# Side-chain replacements in a minibinder against EchA8

The target was the putative bacterial enoyl-CoA hydratase EchA8.

Target sequence: MSDATDPILVTREGSIQIITLNKPKRLNAWDTPMRNDLCKAIIAADTDPEVEAVILTGAGDRAFCAGQDLNEGKSFDAARAELWIEEWRTLYNLIRRFEKPFIGALNGIAAGSAFQVALLCDMRVGHANSPMGQPEIKQGIASVTGFWIIREMLGLARAIDLVQTGRIVSADECHSLGLINEIVEQDQVLPRAIALAQELAALPKQAYALNKQRIVAATQHSFDETFELARTLHKKAFAEGHTQAEMSKFLDRKKAS

Starting binder sequence: ATREELEAFFRYRFLAAEAIARRYRGSPEEDRVVRRVAKILRNIGHDFGLDEFAERMIALLRR

In silico complex, binder last:
Amino acid sequence: MSDATDPILVTREGSIQIITLNKPKRLNAWDTPMRNDLCKAIIAADTDPEVEAVILTGAGDRAFCAGQDLNEGKSFDAARAELWIEEWRTLYNLIRRFEKPFIGALNGIAAGSAFQVALLCDMRVGHANSPMGQPEIKQGIASVTGFWIIREMLGLARAIDLVQTGRIVSADECHSLGLINEIVEQDQVLPRAIALAQELAALPKQAYALNKQRIVAATQHSFDETFELARTLHKKAFAEGHTQAEMSKFLDRKKAS
Amino acid sequence: ATREELEAFFRYRFLAAEAIARRYRGSPEEDRVVRRVAKILRNIGHDFGLDEFAERMIALLRR
């Protein structure tokens, strides 16, 4: 049972496990301890036979997750950045290989790595103020894994648009693109995600798992290539210091505005 | 990342997975839970190039 102040909350609605990103004052931005706790919660949900589906959501009404805690990221050296990419690879594969329904309940904005995590969910439910985007270029960070995920879902032209502009895509446009499966009223996001999880959990479990395995198999080679490239490019970028400097500039601009 | 750093990262995930397997020790679900835990750990080990290390750690699940 989790403590109400823990950065990751785990609750249950019947056989549906709800994992809540719980740093609402920081827009649920994740740092290393929080990401480690998220991986632990996902492993526990995957292996627990009493759990039939997972919902990932954020606490509060502003954000699902604003992505990487930039105060942490600006302090990384090259070695830490390389390990940090491996930590993301593990989390992404835990979600991709999760053989039960895994639904994103988008209580608010999902940005950067949180956009990518949301897109790795099987389905997403959001509301009018659940925009998503890959703003990394504005933070001095290359969007290597983000490009891969967006291209897989939307094709090259839209992946270039989102990666190279860093724009935040409205919930309505996300829905028209297929990035959000359903738009509901804000207070109905979690209830609808629960109902959807129950519908998917009622499907034959072996067939659901085999479909997930096929989807992973179809995309695993390029996923692995992308993560090798991300590892080397981010290691180089952090060794040069440019990424940390742009993170600091971005954080300073947010304080001034 | 060094081999030692990747092994430490694996051990952290192993402890979480082992706790789940231990919770179901002796239950009718034990074998199913252990097989799923082992598959997850094997995948992590493979991703890191730690196949032999992962198998040694997985062998500890029925301790």

All structures and outcomes here were predicted by computation, and none was measured.

## Round 1

Binding was evaluated for Arg36→Trp + Ile44→Asn in the binder, a pair predicted to hurt it. Arg36 had formed salt bridges with target Asp46 and Glu99, while Ile44 had rested against target Thr90. Tryptophan removed a charge and asparagine a nonpolar surface, so either could have mattered. The variant could not be placed reliably on the target, and the starting design remained the current lead.

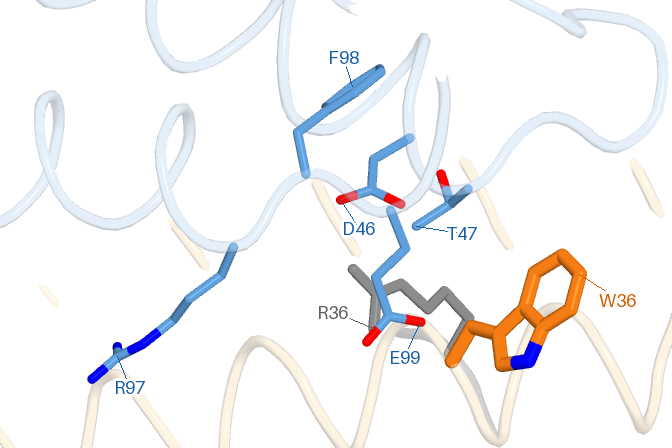
Arg36→Trp, overlaid on the earlier pose near target Asp46, Arg97 and Glu99, with the old side chain gray, the new one orange and target residues blue. Each close-up shows one of several predicted models, with close polar atoms joined by dashes; a bond that most other predictions lack is treated as absent in the text.

## Round 2

With Leu15→Gln in place, the binder was predicted to bind far better. Neither side chain at this helix 1 position kept a consistent contact with the target, so the contacts did not explain the gain. A polar amide may simply have suited an exposed site better than leucine. This variant became the current lead.

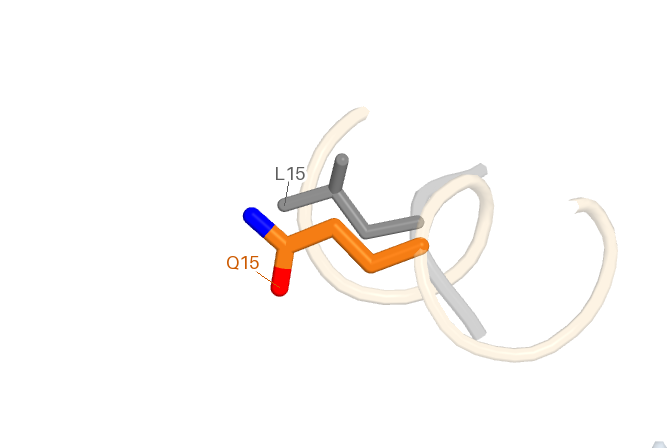
Leu15→Gln, with no target residue near enough to be drawn.

## Round 3

Following Arg36→Lys in helix 2, the modelled complex was less stable. Lysine kept the salt bridges to target Asp46 and Glu99, but hydrogen-bonded to the target backbone at Asp46 instead of Arg97 and no longer packed against Glu99. Positive charge alone seemed insufficient, perhaps because arginine's longer, flat-ended side chain spanned this site better. Arg36 stayed.

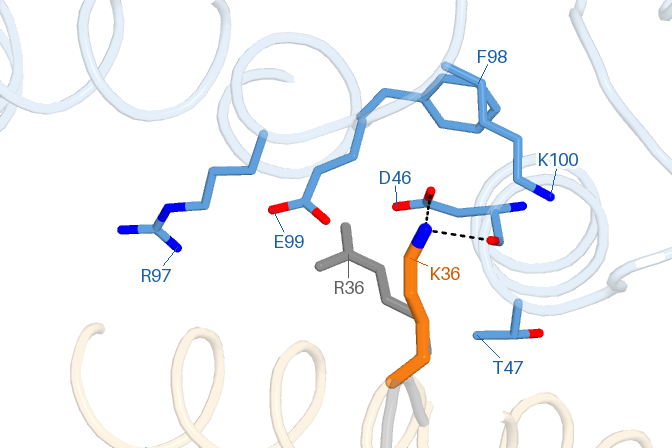
Arg36→Lys beside target Asp46, Thr47, Arg97 and Glu99.

## Round 4

Glu29→Phe appeared strongly detrimental to predicted binding. The helix 2 glutamate had lain against Pro49 in a target loop. Aromatic rings often pack well with proline, yet this variant gave no dependable binding arrangement, leaving the cause unclear. The extra bulk or the lost charge may have been responsible, and Glu29 was retained.

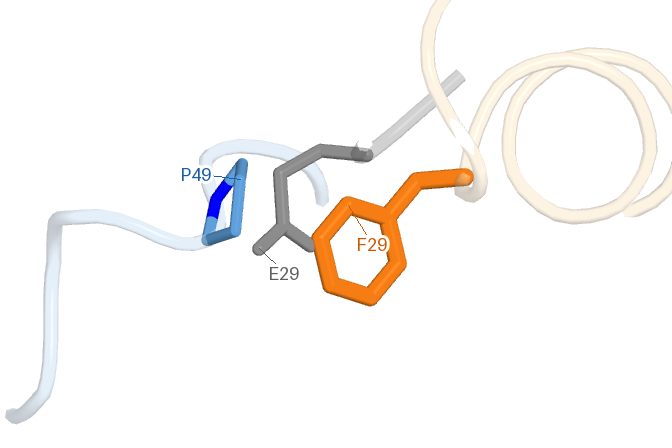
Glu29→Phe next to target Pro49.

## Round 5

The binder with Asp47→Arg + Phe48→His was expected to bind far less avidly than the current lead. In helix 2, Asp47 had hydrogen-bonded to target Asn93 and paired with target Arg97, while Phe48 had leaned on target Glu86. The variant sat differently, and neither new residue held a lasting contact. Repulsion from target Arg97 was plausible, but could not be separated from the effect of histidine. Both replacements were dropped.

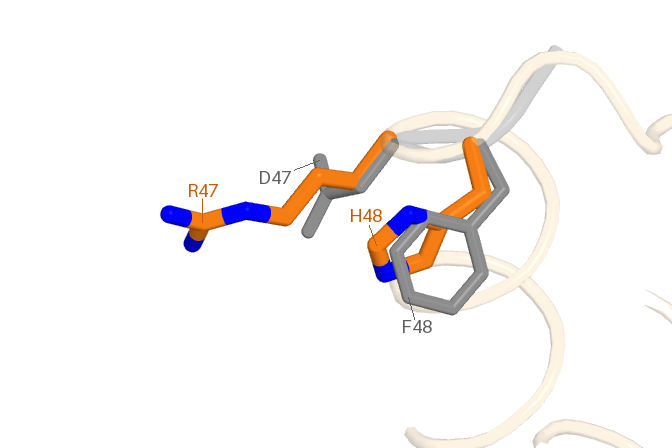
Asp47→Arg + Phe48→His, with the old binder overlaid on the new pose and no target residue near enough to be drawn.

## Round 6

For predicted binding, Arg13→Ser + Arg36→His was highly detrimental. Arg13 in helix 1 had hydrogen-bonded to target Asn36 and touched target Ile43. No trustworthy pose emerged to show the new contacts. Histidine, shorter and mostly uncharged, probably could not maintain the bridges from binder position 36 to target Asp46 and Glu99, though serine may also have contributed. The current lead stood.

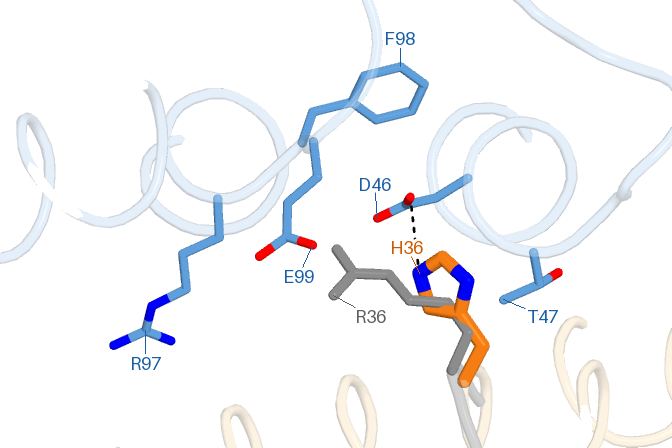
Arg36→His near target Asp46, Thr47, Arg97 and Glu99.

## Round 7

Binding was evaluated for Ala1→Val, which neither helped nor hurt in the prediction. The binder's first residue hydrogen-bonded to target Glu82 through its backbone, which valine could do equally well. Valine kept the contact with target Leu83 and added packing against Glu82, while binder Tyr24 lost its packing against target Asp48. Alanine was kept.

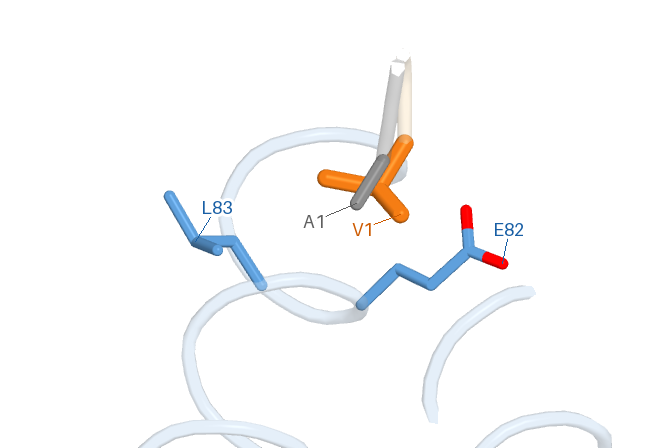
Ala1→Val beside target Glu82 and Leu83.

## Round 8

With Tyr12→Phe in place, the binder was predicted to bind about as well as before. Either ring at this helix 1 position lay against target Asn36 and Lys40, suggesting that the hydroxyl added little in this design. The replacement was not carried forward.

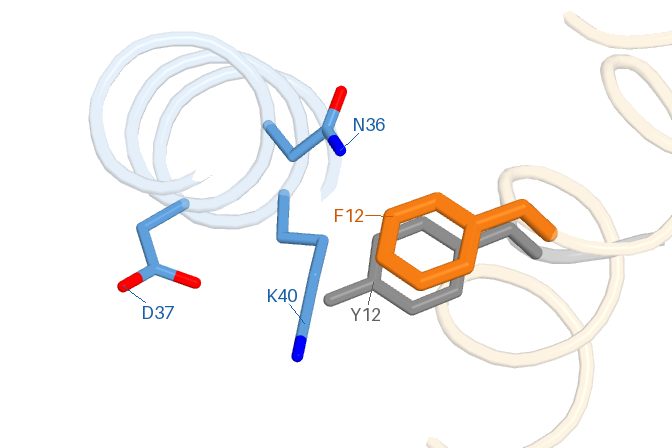
Tyr12→Phe with target Asn36, Asp37 and Lys40.

## Round 9

Following Arg13→Tyr + Arg23→Lys, both in helix 1, the modelled complex was far more stable. Arg13 had reached target Asn36 and Ile43, whereas tyrosine settled against Cys39, Ile43 and Thr90, a largely nonpolar patch well suited to a ring. Lys23 did not maintain the salt bridge that Arg23 had made with target Asp48.

Elsewhere, binder Ile40 gained contact with target Ile43, while binder Ile20 and Tyr24 lost some packing. Tyrosine was the likelier source of the gain, but neither replacement was tested alone. Both entered the current lead.

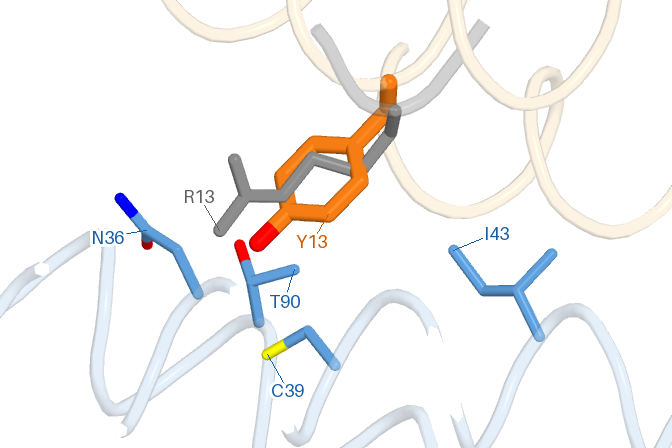
Arg13→Tyr among target Asn36, Cys39, Ile43 and Thr90.

## Round 10

Leu6→Pro + Ala16→Leu appeared detrimental to predicted binding. Leu16 kept alanine's contact with target Lys40 and also reached Ile43, but Pro6 gave up leucine's packing against target Glu86 and only grazed Leu83. Binder Ala1 lost its hold on target Glu82 and Leu83, although binder Phe48 gained packing. Proline lacks a backbone NH and may have disturbed the start of helix 1, or the larger Leu16 may have crowded its site. Neither was kept.

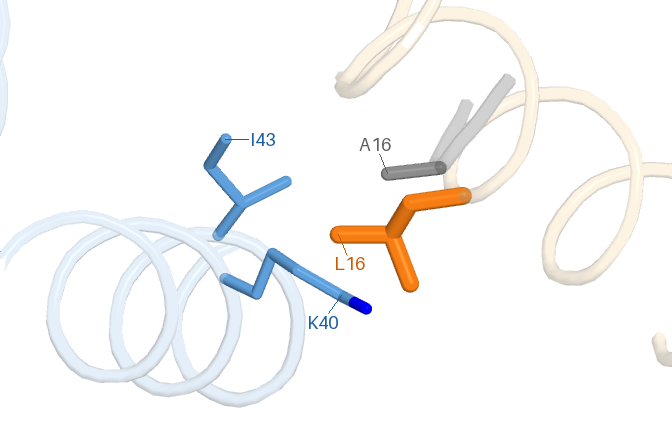
Ala16→Leu beside target Lys40 and Ile43.

## Round 11

The binder with Glu5→Phe + Phe9→Tyr was expected to bind less avidly than the current lead. In helix 1, Phe5 rested on target Leu83, which glutamate had only brushed, but binder Ala1 lost that contact. Tyr9 still met target Glu87, yet both it and binder Ile44 lost touch with target Thr90. Added bulk may have eased the binder away from this surface, and the pair was set aside.

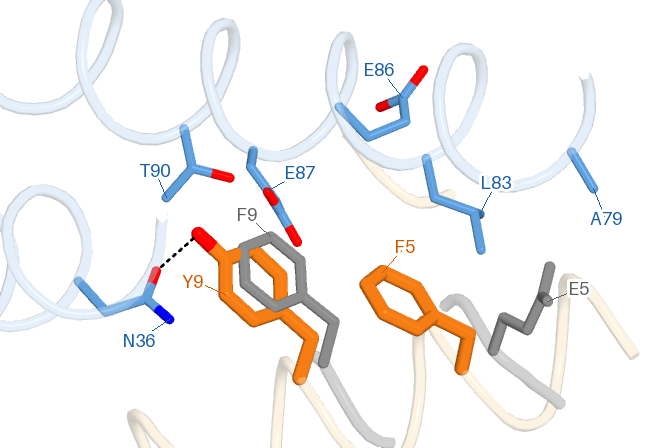
Glu5→Phe + Phe9→Tyr near target Leu83, Glu86, Glu87 and Thr90.

## Round 12

For predicted binding, Phe9→Leu + Val37→Ala was beneficial. Leu9 retained target Glu87 but not Thr90, and Ala37 in helix 2 only skimmed target Thr47, where valine had packed. The new contacts came elsewhere: binder Tyr12 and Gln15 hydrogen-bonded to target Asp37 and Lys40, respectively, and binder Tyr13 lay against target Asn36. Binder Asp47 was also no longer close to the like-charged target Asp224, although binder Ile40 lost target Ile43.

The smaller side chains may together have let helix 1 seat better. Both joined the current lead.

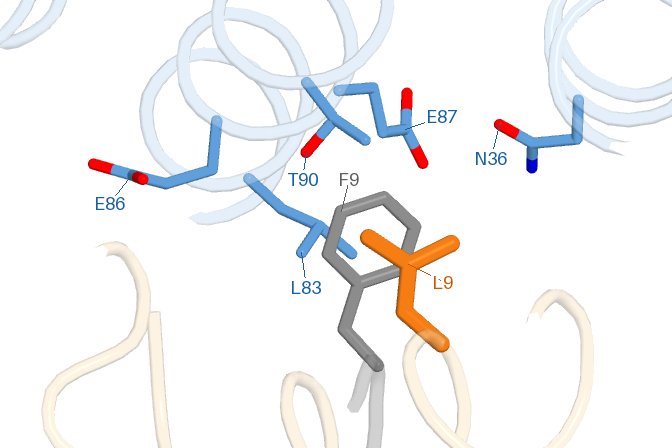
Phe9→Leu near target Asn36, Leu83, Glu87 and Thr90.

## Round 13

Binding was evaluated for Tyr12→Glu + Lys23→Asn, which was predicted to make little difference. Glu12 exchanged tyrosine's contacts with target Asn36 and Asp37 for a salt bridge to Lys40. In the current lead, Lys23 now paired with target Asp48 and Glu50 but also lay near the positive target Arg12, and asparagine gave up attraction and repulsion alike. Gains and losses may have cancelled, and the current lead stayed.

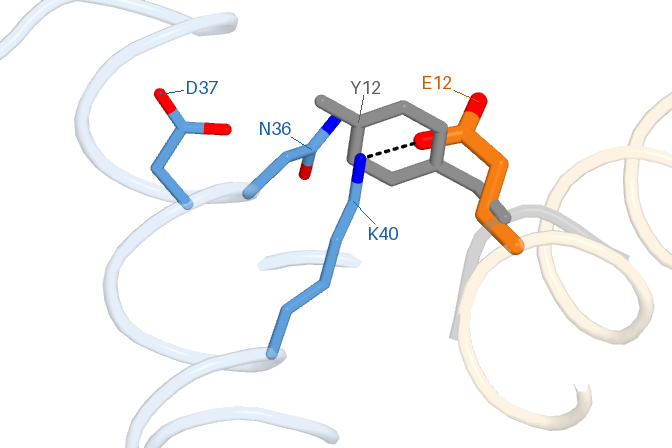
Tyr12→Glu with target Asn36, Asp37 and Lys40.

## Round 14

With Ile40→Lys + Asn43→Asp in helix 2, predicted binding was about the same. Binder Lys40 still packed against target Asp46, adding a salt bridge to it and a hydrogen bond to the backbone of target Arg97. Binder Arg36 lost its own bond to that backbone, so the cations may have competed for partners. Asp43 touched target Arg97 as asparagine had. Neither replacement was adopted.

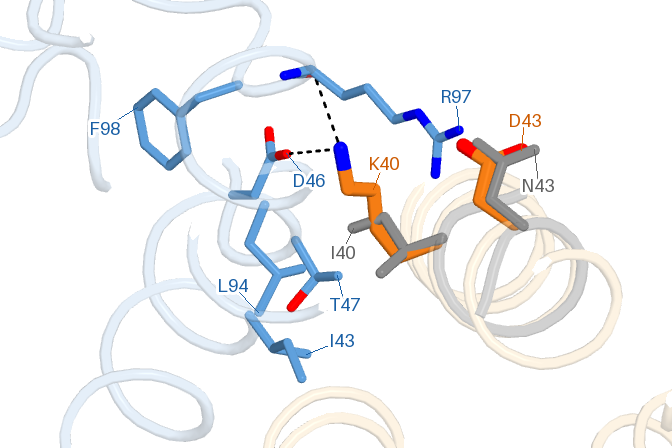
Ile40→Lys + Asn43→Asp near target Ile43, Asp46 and Arg97.

## Round 15

Following Tyr12→Gln + Lys23→Asn, the modelled complex was about equally stable. Gln12 traded the ring's contacts for a hydrogen bond to target Lys40, while binder Gln15 lost its bond to that residue. Asn23 again made no persistent contact. Both binder positions seemed tolerant, and the current lead was unchanged.

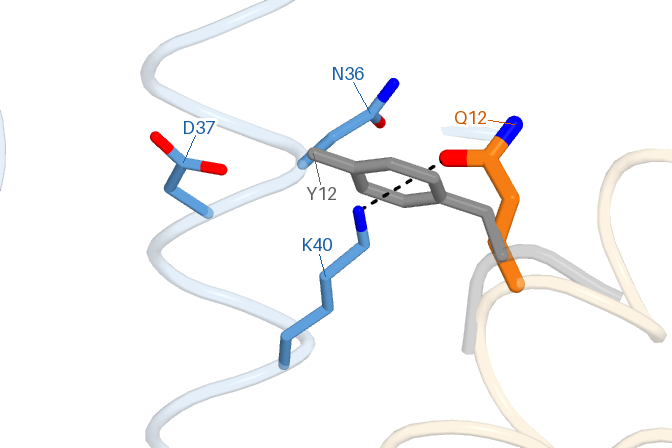
Tyr12→Gln with target Asn36, Asp37 and Lys40.

## Round 16

Ile40→Val appeared inconsequential for predicted binding. The shorter side chain met target Ile43 instead of Asp46, and binder Ala37 gained packing against target Thr47. A small adjustment seemed to absorb the missing methyl group. Isoleucine stayed.

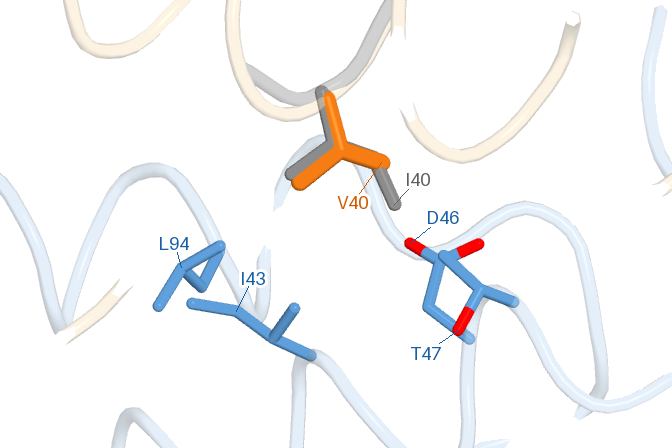
Ile40→Val among target Ile43, Asp46, Thr47 and Leu94.

## Round 17

The binder with Val33→Ala was expected to bind about as avidly as the current lead. Valine in helix 2 had rested on target Pro49, whereas alanine scarcely reached Pro49 or Thr47. A new hydrogen bond from binder Tyr24 to target Glu50, and packing of binder Ala37 against target Thr47, may have compensated. Valine was retained.

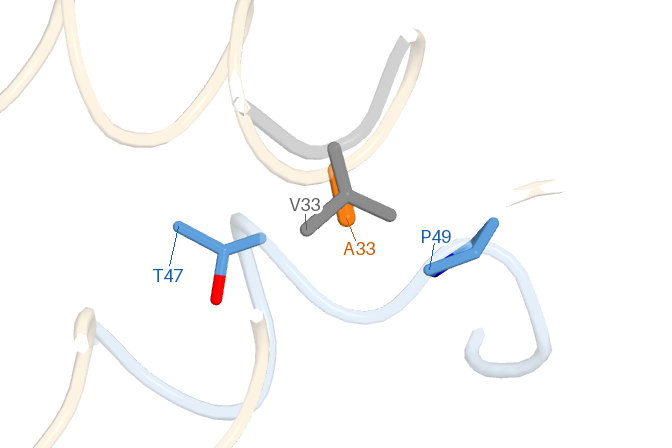
Val33→Ala beside target Thr47 and Pro49.

## Round 18

For predicted binding, Ile20→Lys + Lys39→Asp was neutral. Lys20 in helix 1 preserved the packing against target Ala44, Thr47 and Asp48, and took over the salt bridge to Asp48 from binder Lys23. Asp39 in helix 2 lost lysine's bridge to target Glu99, which therefore seemed dispensable in this combination. The pair was not carried forward.

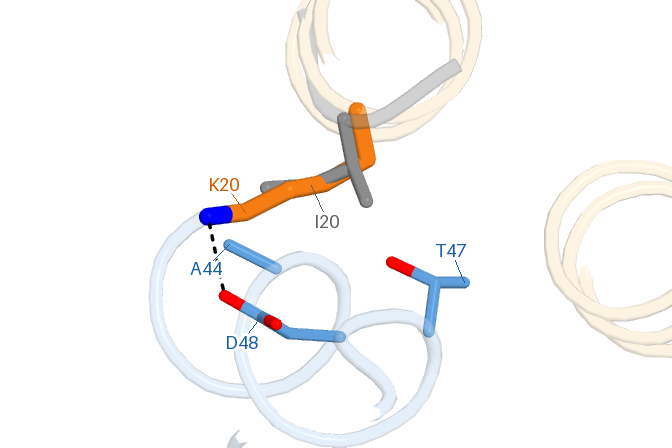
Ile20→Lys with target Ala44, Thr47 and Asp48.

## The resulting design and the target's preferences

The best design overall came from round 12 and was predicted to bind far better than the start. It carried Phe9→Leu + Arg13→Tyr + Leu15→Gln + Arg23→Lys + Val37→Ala.

Final binder sequence: ATREELEALFRYYFQAAEAIARKYRGSPEEDRVVRRAAKILRNIGHDFGLDEFAERMIALLRR

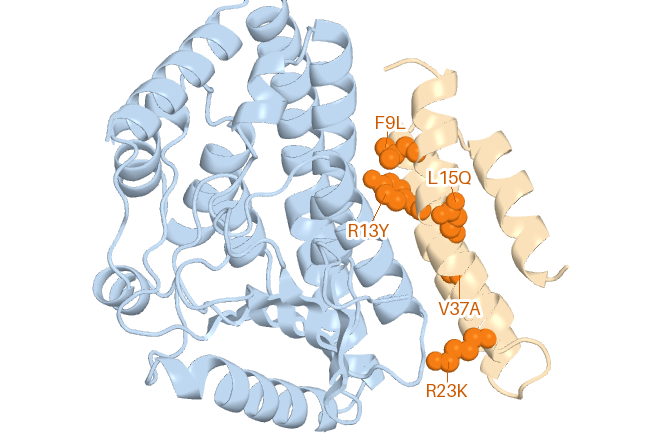
The whole final complex, with the target pale blue, the binder pale orange and side chains that differ from the start as orange spheres.

On binder helix 1, the predictions favored tyrosine at 13 against target Cys39, Ile43 and Thr90, introduced together with Lys23. They strongly favored glutamine over leucine at 15, though the contacts did not show why. Smaller nonpolar side chains at 9 and, on helix 2, at 37 were preferred as a pair.

On helix 2, the predictions favored arginine at 36, linking target Asp46, Glu99 and the Arg97 backbone, where even lysine fell short. They also favored keeping Glu29 beside target Pro49 and, on the weaker evidence of paired replacements, a nonpolar Ile44 against target Thr90 and an acidic Asp47 facing target Arg89, Asn93 and Arg97.

Binder positions 1, 12, 20, 23, 33, 39, 40 and 43 tolerated the replacements tried, and new salt bridges there brought no net gain in variants that lost other contacts. The changes to avoid, by these predictions, were replacing Arg36, placing phenylalanine at 29, and the combinations of Arg47 with His48, Pro6 with Leu16, and bulkier aromatics at 5 and 9.